# Substitutions in a minibinder against N-acetylglutamate synthase

The target is an N-acetylglutamate synthase of the GNAT family.

Target sequence: MHIRATRSEDFPTLFDLRARTRENAMSVAELAARGITPDSAAEALHTGLVRGWLCEVDGQIVGFASGDRDGGEMLVLAVLPEYEGRGIGRALLAKVTAWPAECGHQRIWLSANPDSAVRAYGFYRHCGWVATGELVDGEEIMVYQPAG

Starting binder sequence: SPVFPPEEVRRFLALQEALLEMPLPEATEVLRELSEANLIGFLRFYVFFSRQLLAARRADAEGPRAQALGRVWPAHMKVLRERLKEMMGGGKPR

Predicted starting complex, target first:
């Protein structure tokens, strides 16, 4: 597998990809009807509001993650179902956590499903994330403090 | 940081002032309905201009506008960040 920084030109492919993931499986047409387009996501990247990473396997993009520059939030982590269990999510998460430290953030945060039966519950904990005890809109707030 | 065009500054200041004059639930609904172009611009405006205004509060936030902005800023940013998250592929569908 190969992890690289997301470029603006990747977003048409990432929009097709996100429609095939469990995290937010909305069609490109449904997204466009809501005004969510590859161009708007590319602008967020271009202006520096977000930074993203993606994973390639045999030249195919199979997963992605992005973070919020000013808020220190991990916004999304998604992997195609057929590529789960290969360490791709962990590798992408490592990129998302390292970047805010480079920007001067003392901690990075995310919101996650608090249900102990879902994959994400154990996944973030095994990656060193800690629940704060706070719930926002039914999701638990978790934090990671990079060394450094 | 990129230069923020003066006409965009004026437009987003006017929008921010309108949001400050309405009840918070109505203001958050306006923020939920922003076009994607206005969302990105207004979020940058909040990050760049409103953060500077809040930082200047260290010198004693003397203006009623600065105080009013500080009271609503967390709620406004919550909505703007939720929309950014949705744009990038995270969050729950509405």
């Amino acid at each position: 597998m190969h992890i690289r920084a997301t470029r603006s030109e990747d977003f048409p492919t990432l929009f097709d990809l996100r429609a095939r993931t469990r995290e937010n499986a909305m069609s490109v047409a449904e997204l466009a009807a809501r005004g969510i387009t590859p161009d708007s996501a590319a602008e967020a990247l271009h202006t520096g509001l977000v930074r993203g990473w993606l994973c390639e396997v045999d030249g195919q993009i199979v997963g992605f993650a992005s973070g919020d520059r000013d808020g220190g939030e991990m916004l999304v982590l998604a992997v195609l179902p057929e590529y789960e269990g290969r360490g791709i999510g962990r590798a992408l998460l490592a990129k998302v956590t390292a970047w805010p430290a480079e920007c001067g953030h003392q901690r990075i945060w995310l919101s996650a499903n608090p249900d102990s039966a879902v994959r994400a519950y154990g996944f973030y904990r095994h990656c060193g994330w800690v629940a704060t005890g706070e719930l926002v809109d039914g999701e638990e707030i978790m934090v990671y403090q990079p060394a450094g | 940081s990129p230069v923020f065009p003066p006409e965009e500054v004026r437009r987003f200041l006017a929008l921010q002032e309108a949001l400050l004059e309405m009840p918070l639930p109505e203001a958050t609904e306006v923020l939920r309905e922003l076009s994607e172009a206005n969302l990105i611009g207004f979020l940058r405006f909040y990050v760049f201009f409103s953060r500077q205004l809040l930082a200047a509060r260290r010198a004693d936030a003397e203006g009623p506008r600065a105080q009013a902005l500080g009271r609503v800023w967390p709620a406004h940013m919550k909505v703007l960040r939720e929309r950014l998250k949705e744009m990038m592929g995270g969050g729950k569908p509405r």

All structures and binding outcomes here are computed predictions, not laboratory measurements.

## Ile40→Tyr

Ile40, in the binder's helix 3, rests against target Ser40 and Glu43. What does tyrosine do here?

Prediction: Predicted affinity is higher, and this variant becomes the template, the design on which further substitutions are made. Tyr40 touches only target Glu43, but the binder shifts, bringing its Leu39 against target Gly35, Ile36 and Ser40. The repositioning may matter more than the ring itself.

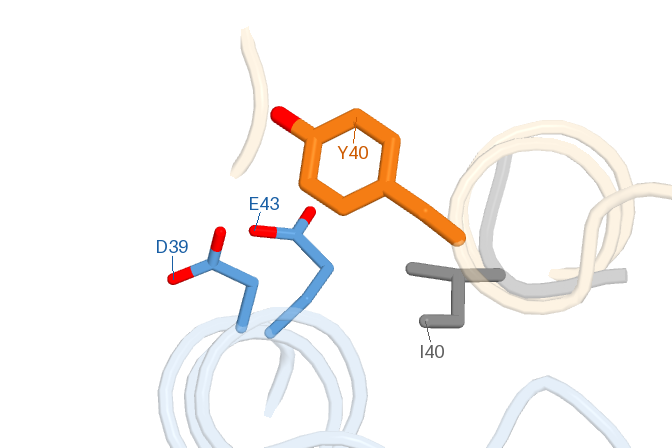
Ile40→Tyr near target Asp39 and Glu43, with the old binder overlaid on the new pose, the old side chain gray, the new one orange and target residues blue. Throughout, dashed lines are the polar contacts of just the one model drawn; the text goes by what most predictions agree on, which may be fewer bonds.

## Leu84→Lys/Arg94→Met

Leu84 in helix 4 grazes target Ala44, Leu49, Asp68 and Leu75. The binder's terminal Arg94 hydrogen-bonds to the backbone of target Arg22 and touches Glu23. How does replacing both fare?

Prediction: Predicted affinity is far lower, with no reliable placement of the binder. Putting a charge into largely nonpolar surroundings at position 84 is a plausible cause, though losing Arg94 may contribute.

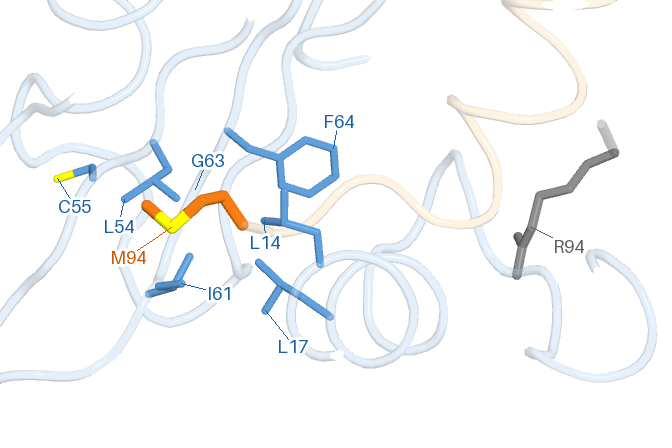
Arg94→Met, overlaid on the template's pose, with target Leu14, Leu17, Leu54 and Phe64.

## Tyr46→Arg/Arg81→Tyr

Tyr46 in helix 3 lies against target Leu49 and hydrogen-bonds to Asp70. Arg81 in helix 4 forms a salt bridge with target Glu73 and touches Trp109. What if they trade side chains?

Prediction: No dependable complex emerges, and predicted affinity is much lower. The swap preserves net charge, which suggests that the location of each group matters.

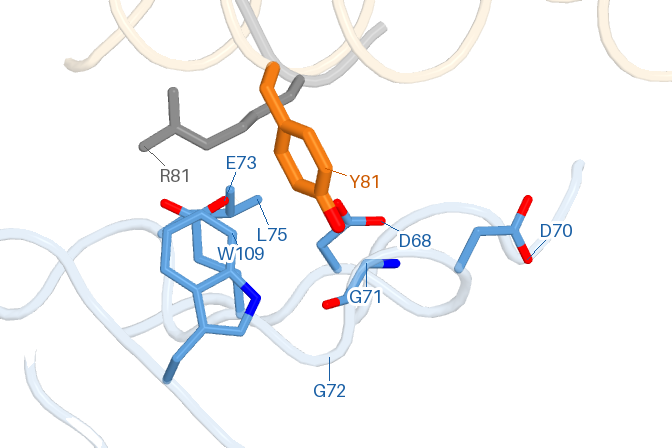
Arg81→Tyr, overlaid on the template's pose, with target Asp68, Asp70, Glu73 and Trp109.

## Tyr40→Ile/Gln67→Arg

Binder Tyr40 touches target Glu43, while Gln67 in helix 4 has no lasting target contact. What follows from restoring isoleucine and adding arginine?

Prediction: The variant has lower predicted affinity. Ile40 regains target Ser40, and Arg67 finds no steady partner. The binder shifts, pulling its Leu39 off target Gly35 and Ile36, which may undo the earlier gain.

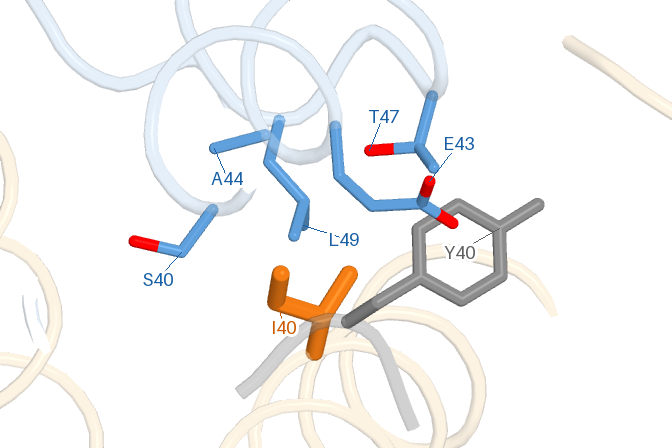
Tyr40→Ile, with the old binder overlaid on the new pose, near target Ser40, Glu43 and Thr47.

## Met77→Arg/Met88→Phe

In helix 4, Met77 makes no steady target contact, and Met88 sits among target Phe11, Val50, Ser66 and Leu75. How do arginine and phenylalanine compare?

Prediction: Predicted affinity is higher, and both substitutions enter the template. Arg77 forms a salt bridge with target Asp68 and touches Asp70, while Phe88 keeps the methionine's contacts and adds target Val76. A positive charge beside acidic residues and a fuller hydrophobic pocket could each help, but their shares cannot be separated.

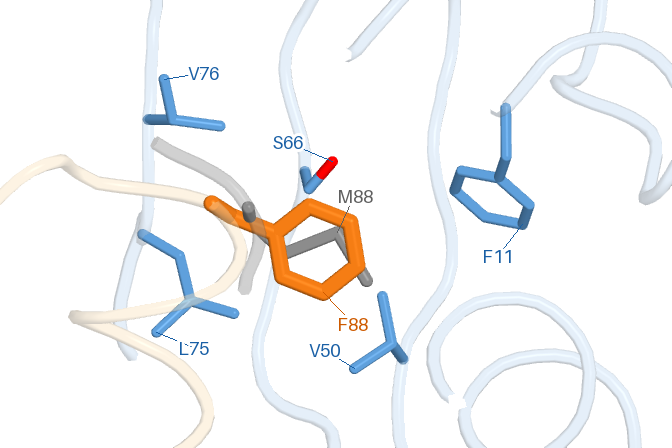
Met88→Phe among target Phe11, Val50, Ser66, Leu75 and Val76.

## Leu43→Gln

Leu43 in helix 3 lies along target Ser40, Glu43 and Ala44. What does a polar side chain of similar size do?

Prediction: Predicted affinity is lower. Gln43 hydrogen-bonds to the backbone of target Ser40 and touches Ala44 and Leu49, while binder Lys85 loses its hold on target Leu75. The new bond probably does not repay the cost of taking an amide out of water.

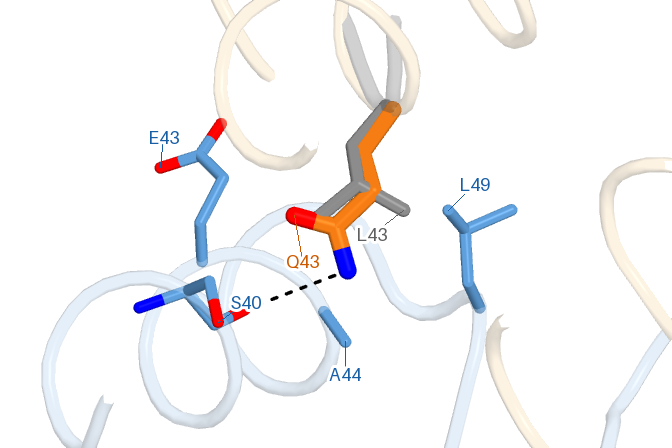
Leu43→Gln beside target Ser40, Glu43, Ala44 and Leu49.

## Tyr40→Arg

Binder Tyr40 leans on the acidic target residue Glu43. What is the effect of a positive charge here?

Prediction: Predicted affinity is about the same, so the template keeps tyrosine. Arg40 forms salt bridges with target Asp39 and Glu43. Such pairs may yield little on a helix surface, where water competes for the charges.

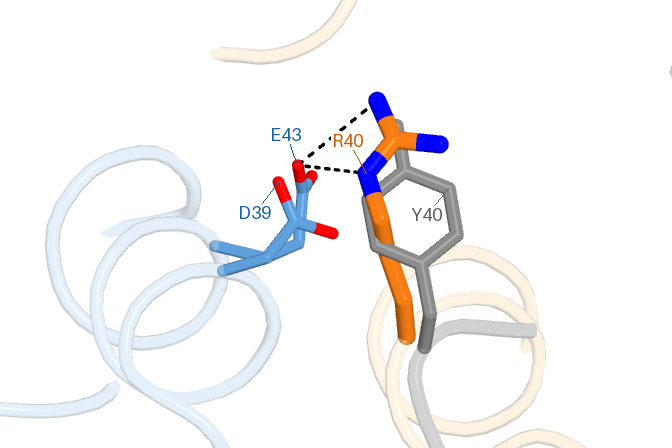
Tyr40→Arg beside target Asp39 and Glu43.

## Pro2→Ala/Leu84→Gln

Pro2, in the binder's opening loop, touches target Thr47, and Leu84 in helix 4 now nestles against target Val50, Asp68 and Leu75. How do alanine and glutamine fare?

Prediction: Predicted affinity is far lower. The pose shifts, Ala2 has no steady contact, and Gln84 hydrogen-bonds to target Asp68 but leaves Val50. Binder Phe88 also loses target Leu75. Disturbed hydrophobic packing is a likely reason, although the proline's removal may share responsibility.

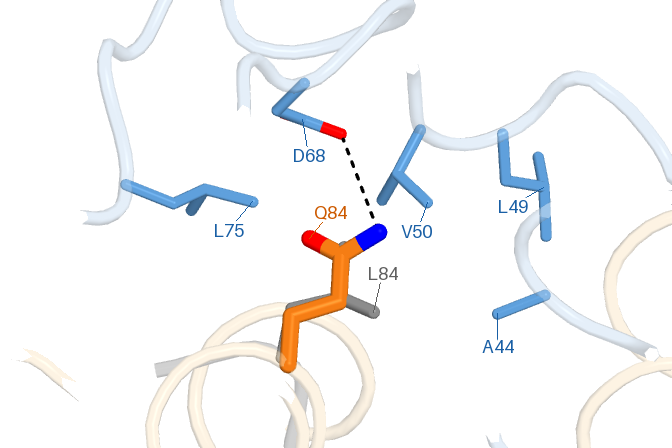
Leu84→Gln with target Ala44, Leu49, Val50, Asp68 and Leu75.

## Tyr40→Ile/Gly90→Asp

Binder Tyr40 contacts target Glu43, and Gly90, in the tail after helix 4, brushes target Arg18 and Arg22. What happens with isoleucine and aspartate?

Prediction: The binder cannot be placed with confidence, and predicted affinity is much lower. Despite the nearby arginines, the tail may need glycine's small size or flexibility, but this pair does not isolate that effect.

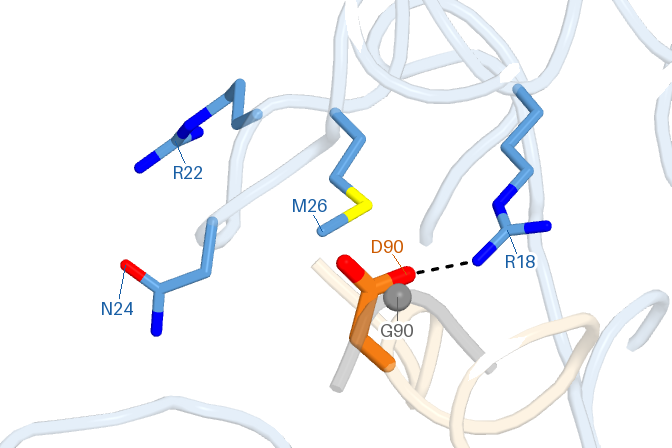
Gly90→Asp with target Arg18, Arg22, Asn24 and Met26.

## Tyr40→Ile/Pro93→Lys

Binder Tyr40 still contacts target Glu43, while Pro93 in the tail has no steady partner. What happens with isoleucine and lysine?

Prediction: This pair gives higher predicted affinity and becomes the template. Ile40 touches target Asp39, Ser40 and Glu43, and binder Leu39 stays against target Ile36. Lys93 makes no lasting contact. The contacts do not clearly explain the gain, and the value of isoleucine at position 40 appears to depend on context.

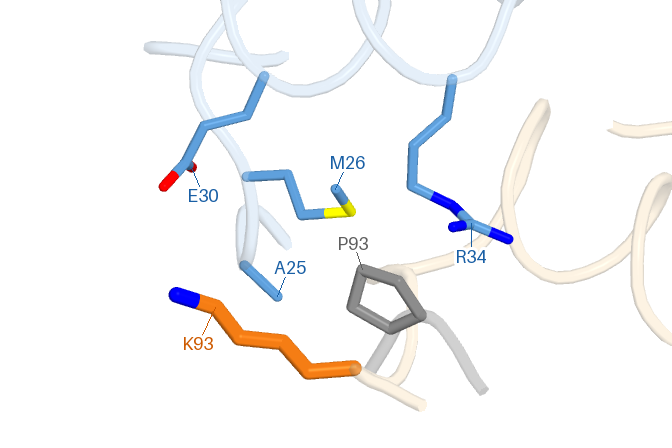
Pro93→Lys with target Ala25, Met26, Glu30 and Arg34.

## Leu39→Tyr/Met87→Val

Leu39 in helix 3 and Met87 in helix 4 both touch target Ile36 and Ser40. Met87 also reaches target Ala41, and its backbone hydrogen-bonds to target Arg18. What comes of enlarging one and shortening the other?

Prediction: Predicted affinity is lower. Tyr39 keeps the leucine's partners, but Val87 retains only target Ile36. Valine is probably too short for this site, and its branching suits helices poorly, though a cost from tyrosine cannot be excluded.

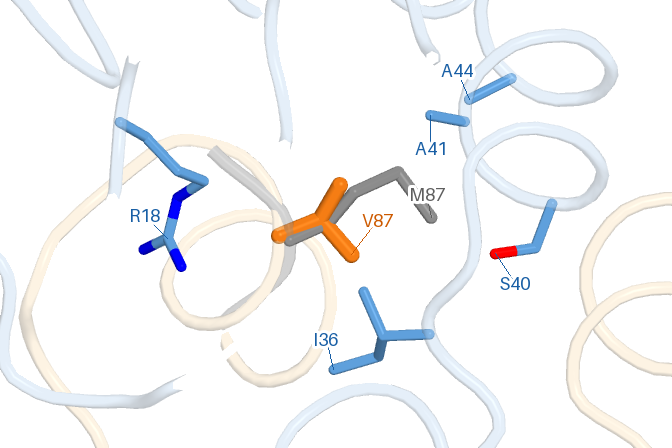
Met87→Val with target Arg18, Ile36, Ser40 and Ala41.

## Arg77→Tyr/Lys92→Ile

Arg77 in helix 4 pairs with target Asp68 and touches Asp70, while Lys92 in the tail lies against target Glu139. How do uncharged replacements compare?

Prediction: Predicted affinity is far lower, and the binding arrangement becomes uncertain. Both substitutions remove positive charge beside acidic target residues, so lost electrostatic attraction is a reasonable explanation.

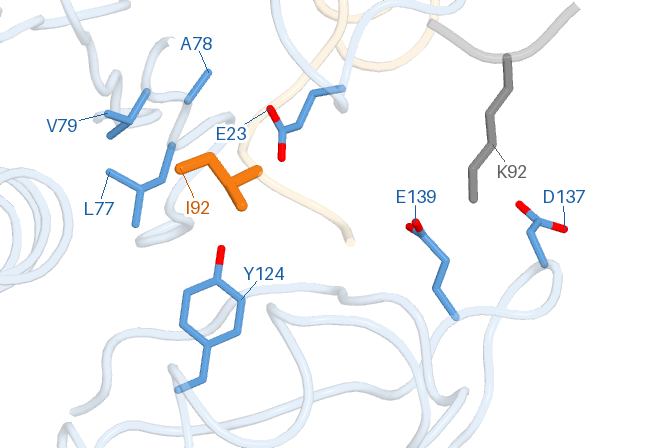
Lys92→Ile, overlaid on the template's pose, with target Glu23, Tyr124, Asp137 and Glu139.

## Leu84→Val/Glu86→Phe

In helix 4, Leu84 contacts target Val50, Asp68 and Leu75, and Glu86 forms a salt bridge with target Arg34 while touching Ile36. What do valine and phenylalanine do?

Prediction: The result is lower predicted affinity. Val84 no longer reaches target Asp68, and Phe86 spreads over target Met26, Arg34 and Ile36. Target Arg34 loses its salt bridges to binder positions 36 and 86, and binder Phe88 slips off target Leu75. The added nonpolar contact seems not to offset these losses.

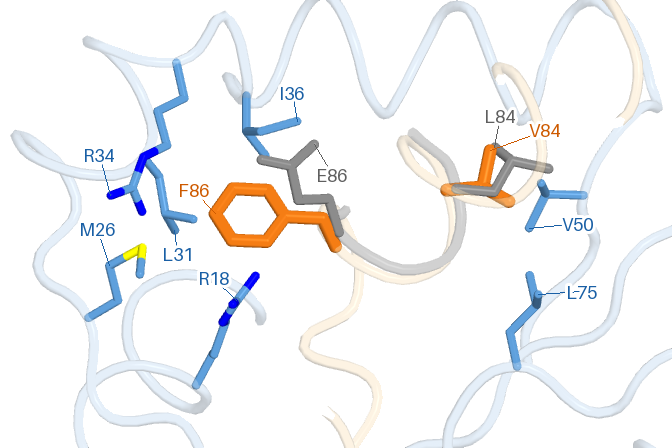
Leu84→Val/Glu86→Phe with target Met26, Arg34, Ile36, Val50 and Leu75.

## Phe88→Ser/Gly90→Tyr

Binder Phe88 occupies the pocket of target Phe11, Val50, Ser66, Leu75 and Val76. Gly90 in the tail shares a backbone hydrogen bond with target Ala25. What if the aromatic bulk moves to position 90?

Prediction: Predicted affinity is much lower, with no trustworthy pose. Serine would leave the pocket largely empty, and tyrosine could crowd the tail; either might be enough.

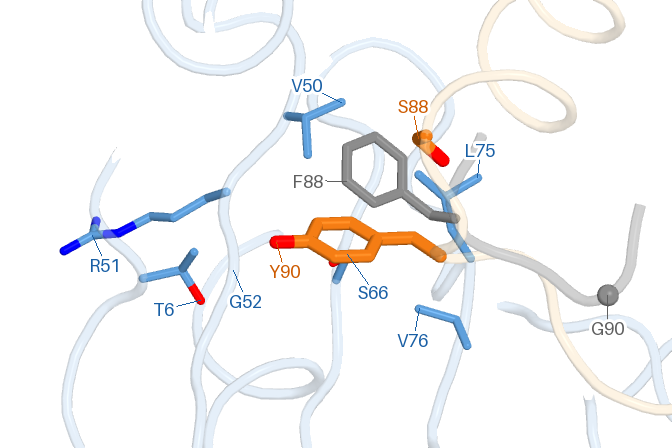
Phe88→Ser/Gly90→Tyr, overlaid on the template's pose, with target Val50, Ser66, Leu75 and Val76.

## Gly89→Ala/Arg94→Ser

In the binder's tail, Arg94 now has no steady contact, and the Gly89 backbone hydrogen-bonds to target Arg18. How does changing both play out?

Prediction: Predicted affinity is essentially unchanged, and the template stays. The Ala89 backbone bonds to target Arg22 instead, perhaps an even trade, while Ser94 remains unengaged.

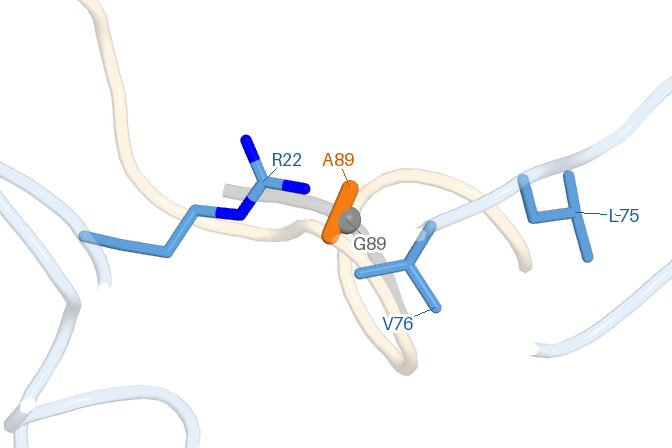
Gly89→Ala with target Arg22, Leu75 and Val76.

## Gly89→Asp/Gly91→Ile

Binder Gly89 bonds through its backbone to target Arg18, and Gly91, further along the tail, skims target Arg18 and Ala25. What do larger side chains bring?

Prediction: Predicted affinity is far lower. The binder adopts a different pose, with Asp89 pairing with target Arg107 and Ile91 touching target Thr132. The original arrangement may be unable to accommodate the added bulk or charge.

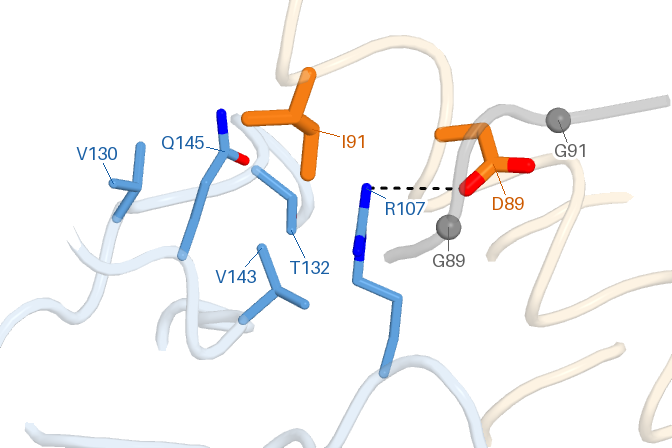
Gly89→Asp/Gly91→Ile, with the old binder overlaid on the new pose, near target Arg107, Val130 and Thr132.

## Arg77→Ala/Arg81→Tyr

These arginines lie a turn apart on helix 4. Arg77 pairs with target Asp68 and touches Asp70; Arg81 pairs with target Glu73 and touches Trp109. What follows when both are replaced?

Prediction: The variant shows much lower predicted affinity and no well-defined pose. Neither replacement can form a salt bridge. Together with the earlier variants at these positions, this suggests that the acidic patch needs positive partners.

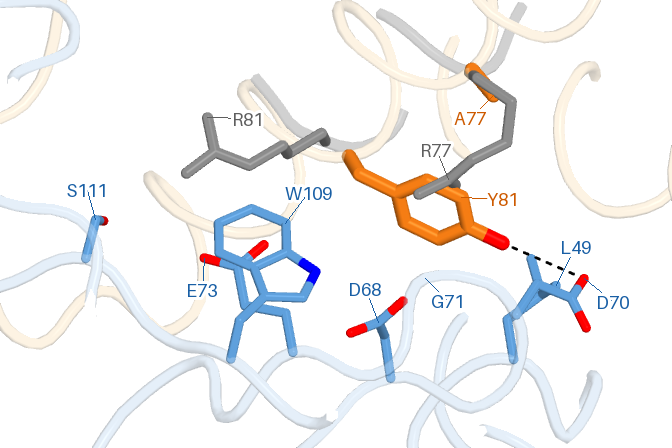
Arg77→Ala/Arg81→Tyr with target Asp68, Asp70, Glu73 and Trp109.

## Gly89→Ala

Binder Gly89, just past helix 4, makes its backbone hydrogen bond to target Arg18. What does alanine do on its own?

Prediction: Predicted affinity stays about level, and the template keeps glycine. Ala89 only grazes target Arg18, Leu75 and Val76, suggesting that a methyl group fits and that this hydrogen bond is dispensable.

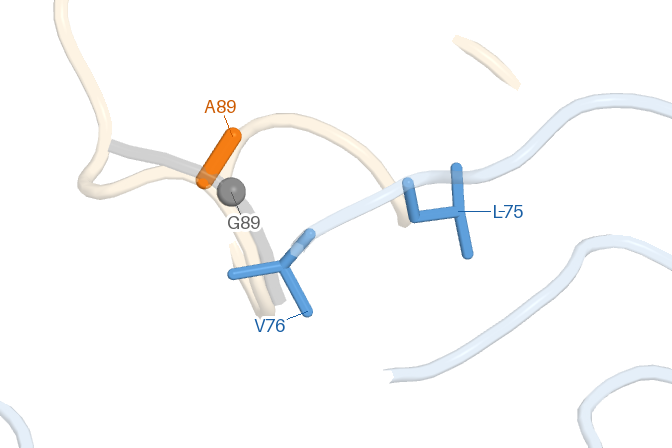
Gly89→Ala beside target Leu75 and Val76.

## The design with Met77→Arg/Met88→Phe/Pro93→Lys

The best design overall carries these three substitutions, with position 40 back at its original isoleucine. Its predicted affinity is far higher than that of the starting binder, and its interface is modelled with confidence.

Final binder sequence: SPVFPPEEVRRFLALQEALLEMPLPEATEVLRELSEANLIGFLRFYVFFSRQLLAARRADAEGPRAQALGRVWPAHRKVLRERLKEMFGGGKKR

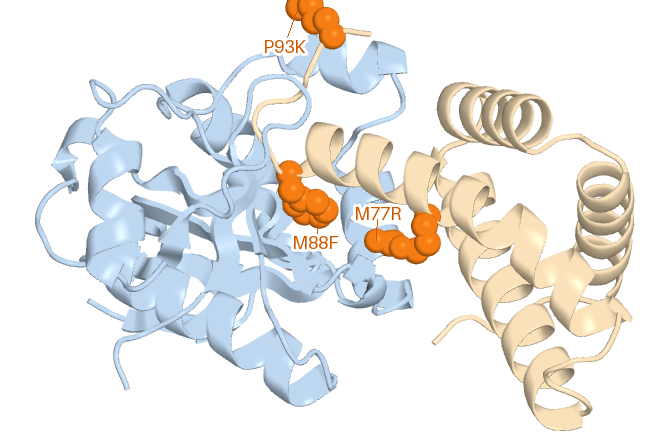
The whole final complex, with the target pale blue, the binder pale orange and side chains that differ from the start as orange spheres.

## What this target wants from a binder

The predictions favor a hydrophobic anchor on helix 4: Phe88 in the pocket around target Phe11, Val50 and Leu75, Leu84 beside it, and the long Met87 reaching target Ile36, Ser40 and Ala41. They also favor positive side chains facing target Asp68, Asp70 and Glu73, supplied by binder Arg77, Arg81 and Lys85. Binder Glu36 and Glu86 provide negative partners for target Arg34.

On helix 3, Leu39 and Leu43 add nonpolar packing, and Tyr46 spans target Leu49 and Asp70. Position 40 is more permissive, accepting isoleucine, tyrosine or arginine depending on context. The tail appears to need small residues at positions 89 to 91, with alanine tolerated at 89.

The predictions disfavor polar replacements at 43, 84 and 88, shorter side chains at 84 and 87, loss of charge at 77, 81 or 86, and bulky or acidic replacements for the tail glycines. Most of these lessons come from paired substitutions, so the overall pattern is firmer than the case for any single position.